# A nanobody against an Acidobacteriota DUF664 protein

A phenylalanine on one of the target's helices offers a broad aromatic face to this nanobody. The target is a DUF664 domain-containing protein from Acidobacteriota, possibly a single domain of it. All structures and effects described here come from computation, and none from experiment.

Target sequence: MASLLATLRGLLAYTIWADREILQALAEVPEADLTRDTGTAFGSVLGTMAHILGSEQLWLSRFLGVPLQDLPSLHHFPSYDLLRSSYEDFWPQLEFYLASLTEEQAGSEFSWTTLAGEARRAPFRQVLVHFANHATYHRGQVASQLRQLGRRPPETDLVNWRGDL

Starting nanobody: EVQLVESGGGLVQAGGFLRLSCELRGSTSSDYAVAWFRQAPGKEREFVAGMTQKTSYAEFVKGRFTISRDNAKSTVYLQMSSLKPEDTAIYFCARIAVRRFSGGGILSIYWGRGTQVTVSS

Modelled complex:
Amino acid sequence: MASLLATLRGLLAYTIWADREILQALAEVPEADLTRDTGTAFGSVLGTMAHILGSEQLWLSRFLGVPLQDLPSLHHFPSYDLLRSSYEDFWPQLEFYLASLTEEQAGSEFSWTTLAGEARRAPFRQVLVHFANHATYHRGQVASQLRQLGRRPPETDLVNWRGDL
Amino acid sequence: EVQLVESGGGLVQAGGFLRLSCELRGSTSSDYAVAWFRQAPGKEREFVAGMTQKTSYAEFVKGRFTISRDNAKSTVYLQMSSLKPEDTAIYFCARIAVRRFSGGGILSIYWGRGTQVTVSS
Repeated sequence: MASLLATLRGLLAYTIWADREILQALAEVPEADLTRDTGTAFGSVLGTMAHILGSEQLWLSRFLGVPLQDLPSLHHFPSYDLLRSSYEDFWPQLEFYLASLTEEQAGSEFSWTTLAGEARRAPFRQVLVHFANHATYHRGQVASQLRQLGRRPPETDLVNWRGDL
Repeated sequence: EVQLVESGGGLVQAGGFLRLSCELRGSTSSDYAVAWFRQAPGKEREFVAGMTQKTSYAEFVKGRFTISRDNAKSTVYLQMSSLKPEDTAIYFCARIAVRRFSGGGILSIYWGRGTQVTVSS
């Protein structure tokens, strides 16, 4: 039987794979199209992908006990090349954290302070699932944005990932 | 400027020992984590061992390697034992810290140049 920890690590490996697939597809899109406002919450394709990374950076900073004071965004990753390299720099940090995570921690509660200064707590497994689910939510927006730009998005549904949960 | 300098790599027989060292130079801002990664030819860089307030190890190396830190010398170590040919790789020291900008910060990873470990059968 797969442990809780093994399942969570698998889910996060999936979300890394899925984001990598999107970034690979974006390499073939002209920068002007990547930055075009498509009428979504984060404006452009780059804006949406930058939001995913910024949210992941913020969460990982909380897991490491050194919470960022602001949400990183497109302002911090203002081009495709910088955004892609920033994702590539982020993934080893996440991999390290996941290797350090124990079954006890994964099964316990996690406490954090929101950017607005509010105390929150939740089961840590739910926070980790949220980490991956949030990325999936916004990748759905990226898929729609790519279609609006006349492009077929990559198939990033979980069933297309060859790894295990 | 943040700089990491690895040493201690080399050629060793299977079953042997090595101790890798990583000197942490530069900024006095707090380190949030230090780690060792490795990269074999044609493969992705992978996590080996790390240290926050406690240590962690990749499944493939747990039990054979020990990460440690000497804060007085600003040095991180990887004690490697029971080495296998599969451990042949360039080993990189890494430091995870907040890089601050006006109005915020991001988590950044800083890499050493690496030290070669070659394990012969």

Numbering runs sequentially along each chain, without an antibody scheme. The phenylalanine is target Phe96, and binder Ala33, Phe47, Thr52 and Ile96 initially gather around it. The binder's CDR3 loop extends towards target Leu60, Pro72 and His76. Each trial makes one replacement in the working design, the best so far, and is judged against it.

## Ala33→Met

Would you expect Ala33→Met in CDR1 to destabilise the complex? No, its stability likely stays about the same.

Alanine rests against target Phe96. Methionine keeps that contact and also reaches target Leu64. Its flexible, nonpolar chain seems to be accommodated, but the extra reach brings no clear gain, so alanine stays.

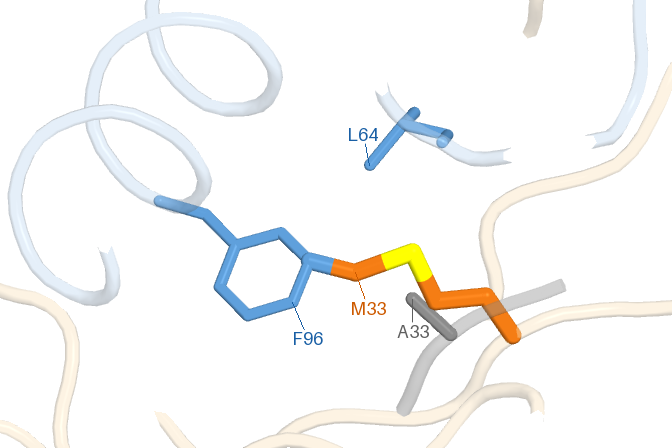
Ala33→Met beside target Leu64 and Phe96, with the old side chain gray, the new one orange and target residues blue. Here and below, any dashes link polar atoms that lie close in one sampled model; the description keeps to bonds found in a majority of the models.

## Gly50→Arg

Is Gly50→Arg in CDR2 a help, a hindrance or neither for binding? A large hindrance, the prediction says.

Glycine only grazes target Phe96. Arginine forms hydrogen bonds to target Ser100 and Gln105, but the nanobody shifts, and binder Ala33 and Phe47 lose Phe96. Making room for a long, charged side chain probably costs more than the new bonds repay. Glycine is kept.

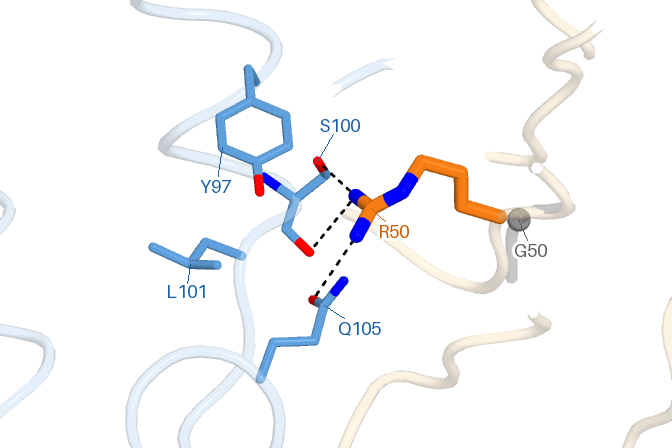
Gly50→Arg near target Ser100 and Gln105, with the old binder overlaid on the new pose.

## Gly103→His

Does Gly103→His in CDR3 strengthen the hold on the target? Yes, it is predicted to.

Glycine merely brushes target Asp70, whereas histidine makes a backbone hydrogen bond to target His76. Having a side chain restricts the backbone's freedom, which may settle the loop in a shape suited to that bond. His103 joins the working design.

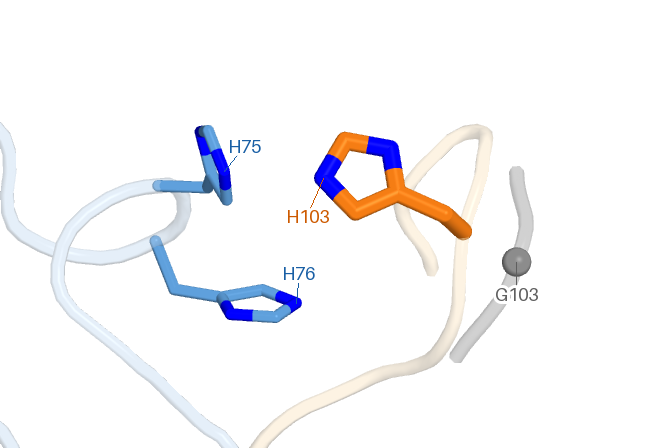
Gly103→His with target His75 and His76.

## Ile109→Tyr

Assume Ile109→Tyr is introduced in CDR3. Is binding predicted to drop? Yes, it is.

Isoleucine lies against target Asp89 and Gln93. Tyrosine keeps Gln93 but trades Asp89 for Pro92 and Phe96. Other contacts rearrange: binder Ala33 loses Phe96, Phe37 loses Pro92 and Tyr32 loses Val66. The ring seems to intrude on a surface its neighbours already cover, so isoleucine remains.

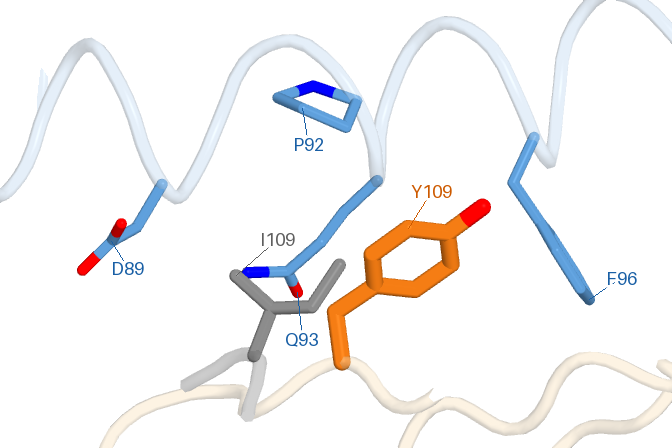
Ile109→Tyr among target Asp89, Pro92, Gln93 and Phe96.

## Ile96→Leu

What verdict would you give Ile96→Leu in the binder's CDR3? Favourable; predicted binding goes up.

Both isomers touch target Gln93 and Phe96, so the contacts alone do not explain the gain. Leucine branches one carbon farther from the backbone and may fit the aromatic ring more comfortably. Leu96 is carried forward alongside His103.

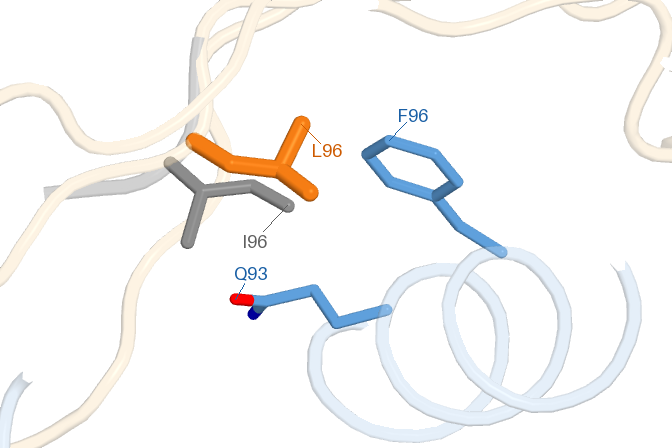
Ile96→Leu against target Gln93 and Phe96.

## Gly104→Asn

Suppose Gly104→Asn is present in CDR3. Would the nanobody become a poorer binder? Yes, a poorer one is expected.

Glycine skims target Asp70, and asparagine does little more, skimming Asp70 and His76. Meanwhile, binder His103 loses its backbone hydrogen bond to His76. The loop may need glycine's flexibility here to position its neighbour, and Gly104 stays.

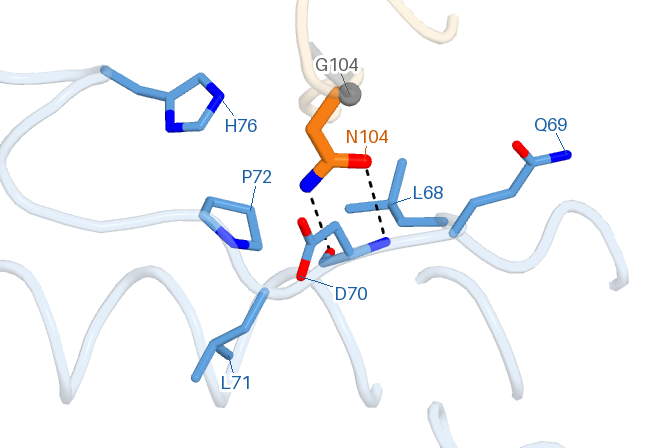
Gly104→Asn beside the target stretch from Leu68 to Pro72, and His76.

## Leu107→Ile

Would you expect Leu107→Ile in CDR3 to destabilise the complex? Yes, it is likely much less stable.

Leucine sits against target Leu60 and Ser61 and makes a backbone hydrogen bond to target Gln57. Isoleucine retains the bond and Ser61 but exchanges Leu60 for Leu68. With size and hydrophobicity unchanged, shape is the probable cause: leucine reaches Leu60 and its isomer does not. Leucine is retained.

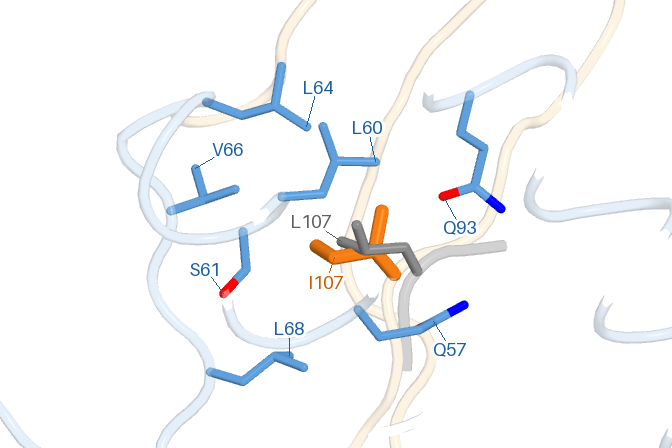
Leu107→Ile near target Gln57, Leu60, Ser61 and Leu68.

## Leu96→Val

Does Leu96→Val in the binder's CDR3 help binding, hinder it, or neither? It is predicted to hinder it greatly.

Valine still meets target Gln93 and Phe96, and adds Leu64. However, binder Tyr32, which in the working design touches target Leu64 and Val66 and hydrogen-bonds to Gln93, loses all of these. Valine and isoleucine both branch next to the backbone and both trail leucine, suggesting that this shape fits less well. Leu96 stays.

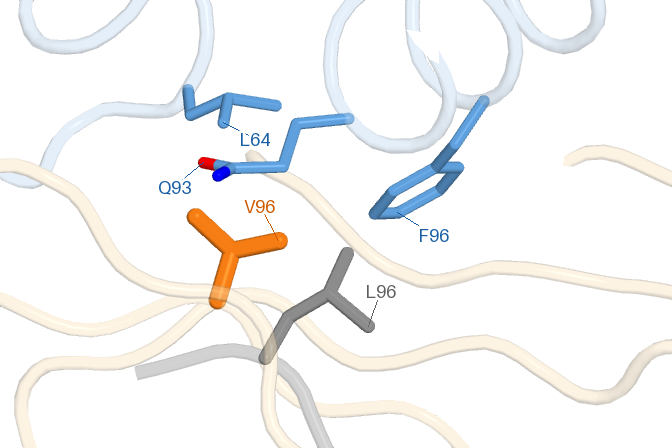
Leu96→Val with target Leu64, Gln93 and Phe96.

## Tyr32→Asn

Does Tyr32→Asn in CDR1 strengthen the grip on the target? No, modelled binding gets far weaker.

Tyrosine suits a mixed surface, with a ring for target Leu64 and Val66 and a hydroxyl that can bond to Gln93. Asparagine is polar too, but apparently too short, and makes no lasting contact. Binder Val98 also loses touch with target Val66. Tyrosine is kept.

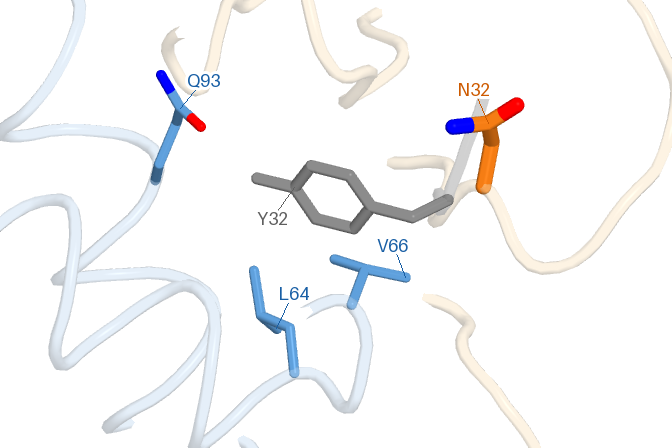
Tyr32→Asn facing target Leu64, Val66 and Gln93.

## His103→Pro

Assume His103→Pro is introduced in CDR3. Is binding predicted to drop? Yes, steeply.

In the working design, histidine leans on target His75 and hydrogen-bonds to it, in addition to its backbone bond to His76. Proline holds no steady contact. It lacks both a polar side chain and a backbone NH, and its rigid ring may bend the loop away. His103 remains.

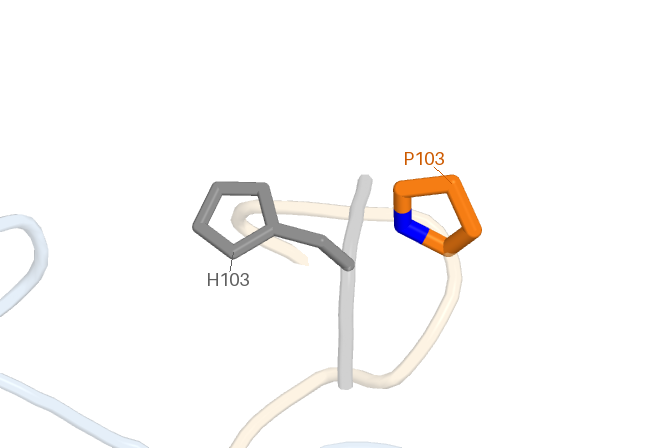
His103→Pro with the old binder overlaid on the new pose and no target residue near enough to draw.

## Thr52→Tyr

What verdict would you give Thr52→Tyr in CDR2? Strongly unfavourable; predicted binding falls sharply.

Threonine lies against target Phe96. Tyrosine might seem a natural partner for that ring, but no reliable pose emerges, so its contacts cannot be read. Too much bulk beside Phe96 is a plausible cause. The replacement is set aside.

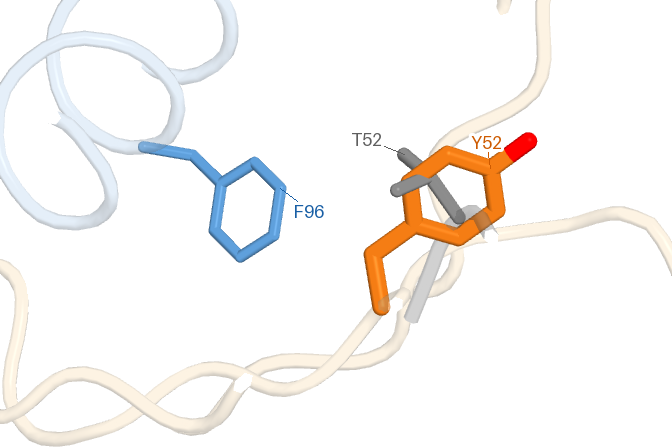
Thr52→Tyr beside target Phe96.

## Leu107→Tyr

Suppose Leu107→Tyr is present in CDR3. Would the nanobody become a poorer binder? Yes, a much poorer one is predicted.

Tyrosine touches target Ser61 and Gln93 but gives up Leu60 and the backbone bond to Gln57. The pose shifts: binder His103 loses its bond to target His76, and binder Ile106 leaves His76 and Phe77. The ring appears too large for this spot. As with isoleucine, the decline accompanies the loss of Leu60, and leucine stays.

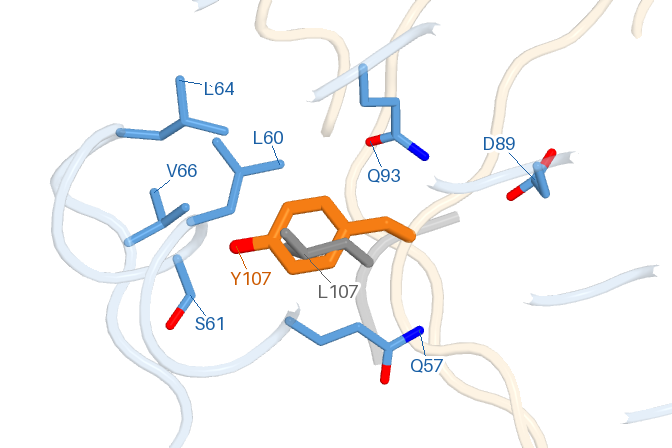
Leu107→Tyr near target Gln57, Leu60, Ser61 and Gln93.

## Ala33→Leu

Would you expect Ala33→Leu in CDR1 to destabilise the complex? Yes, it is likely destabilised severely.

Like methionine, leucine adds target Leu64 to alanine's contact with Phe96. This time, binder Tyr32 loses Leu64 and its hydrogen bond to Gln93. Branched leucine may crowd the tyrosine where pliable methionine can bend aside, although methionine was tested in an earlier working design. Alanine is retained.

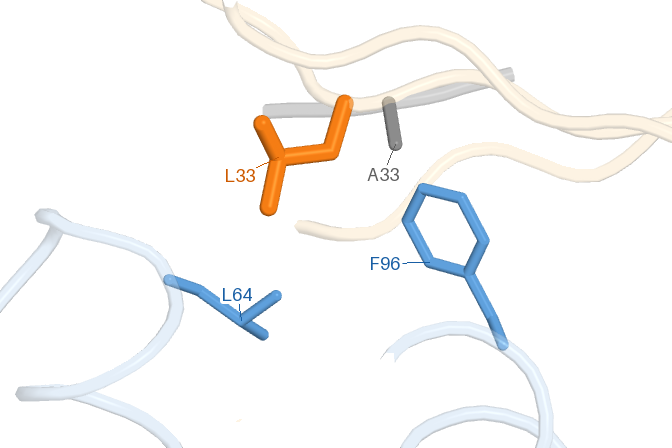
Ala33→Leu with target Leu64 and Phe96.

## Thr52→Ser

Is Thr52→Ser in CDR2 a help, a hindrance or neither? A help, by prediction.

Serine keeps threonine's hydroxyl but lacks its methyl group, and now only grazes target Phe96. Less contact does not itself explain a gain. Together with the tyrosine result, though, it suggests a tight space where a smaller residue lets the surrounding interface settle. Ser52 enters the working design.

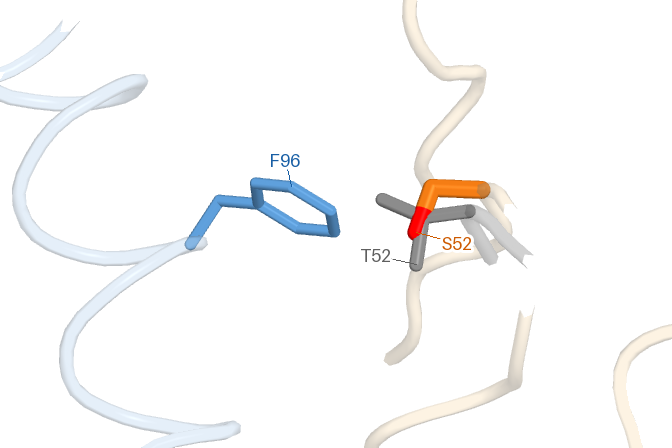
Thr52→Ser next to target Phe96.

## Phe101→Tyr

Does Phe101→Tyr in CDR3 strengthen the hold on the target? No, predicted binding stays roughly where it was.

Either ring rests against target His76. The added hydroxyl finds no hydrogen-bond partner on the target, so the shared ring probably does the work. Phenylalanine stays.

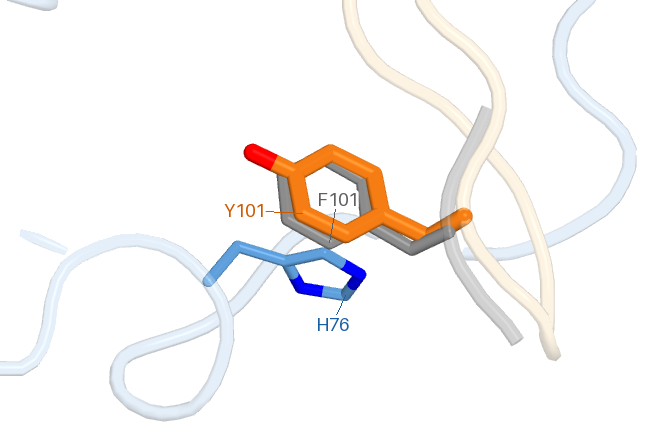
Phe101→Tyr against target His76.

## Tyr57→Asp

Assume Tyr57→Asp is introduced in the binder's CDR2. Is binding predicted to drop? Yes, by a wide margin.

Tyrosine only brushes target Ala99, and aspartate has no stable contact. Binder Ser56 loses target Ser100, while binder Leu107 gains a backbone bond to target Gln93. These changes hardly explain so large a fall. Tyrosine may support CDR2's shape, or a negative charge may be unwelcome here. Tyr57 is kept.

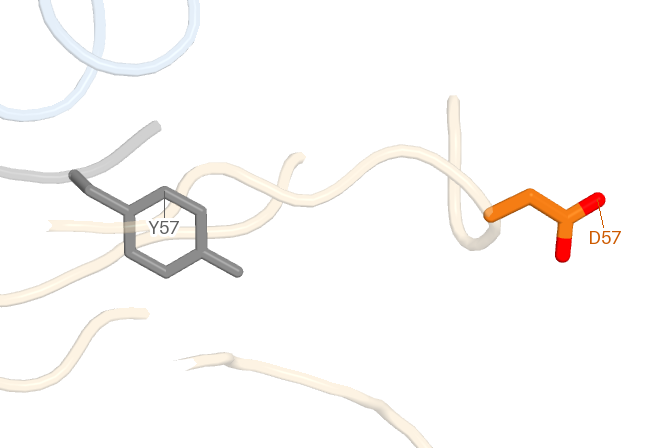
Tyr57→Asp with the old binder overlaid on the new pose and no target residue within drawing range.

## Val98→Ser

What verdict would you give Val98→Ser in CDR3? Very unfavourable; expected binding goes far down.

In the working design, valine nestles against target Val66, a nonpolar pairing. With serine, no trustworthy pose is found. A small polar side chain probably covers this greasy patch poorly, though that cannot be checked without a pose. Valine remains.

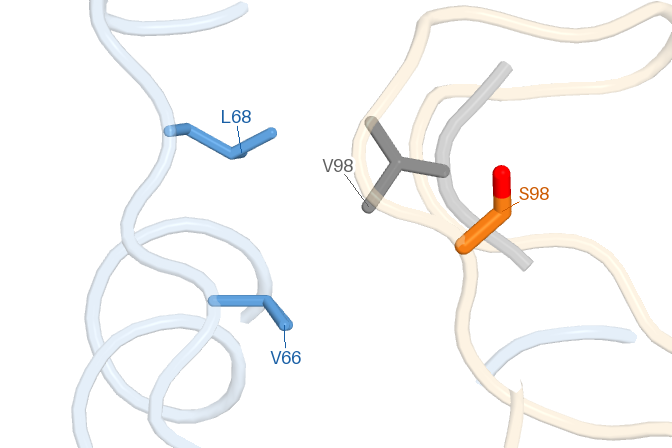
Val98→Ser near target Val66 and Leu68.

## The resulting design

The best design combines Gly103→His, Ile96→Leu and Thr52→Ser. It is predicted to bind far better than the starting nanobody, and its interface is modelled with confidence.

Final sequence: EVQLVESGGGLVQAGGFLRLSCELRGSTSSDYAVAWFRQAPGKEREFVAGMSQKTSYAEFVKGRFTISRDNAKSTVYLQMSSLKPEDTAIYFCARLAVRRFSHGGILSIYWGRGTQVTVSS

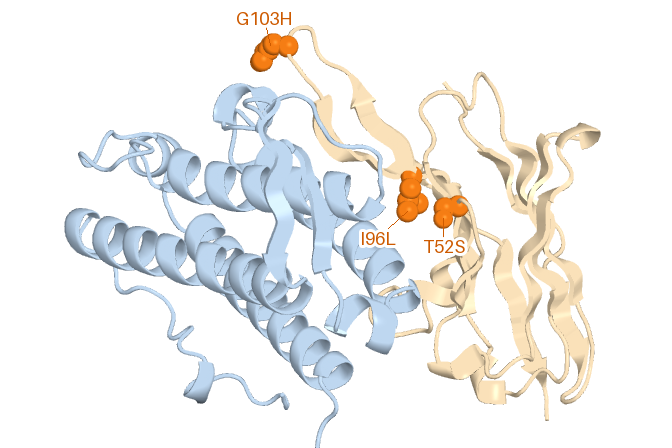
The whole final complex, with the target pale blue, the binder pale orange and the side chains changed from the start as orange spheres.

## What this target wants from a binder

Around target Phe96, the predictions favour close fit over bulk: leucine at binder position 96 and small residues at 33, 50 and 52, with methionine tolerated at 33. Framework residues Phe37, Phe47 and Trp111, untested here, cover target Pro92, Phe96 and Ala99. Binder Ile109 is preferred to tyrosine beside target Asp89 and Gln93.

At target Leu64 and Val66, they favour nonpolar cover from binder Tyr32 and Val98, with the tyrosine also bonding to Gln93. Binder position 107 calls for leucine, which reaches target Leu60 while its backbone bonds to Gln57. Near target His75 and His76, the preferred arrangement is a hydrogen-bonding histidine at binder 103, glycine at 104 and an aromatic ring at 101, with binder Ile106 lying against target Pro72, His76 and Phe77.

The predictions argue against large side chains at binder 50 and 52, leucine at 33, branching next to the backbone at 96 and 107, a ring at 107 and proline at 103. They also disfavour short polar substitutes for binder Tyr32, Tyr57 and Val98. On this surface, a new contact is often a poor trade when it displaces those of its neighbours.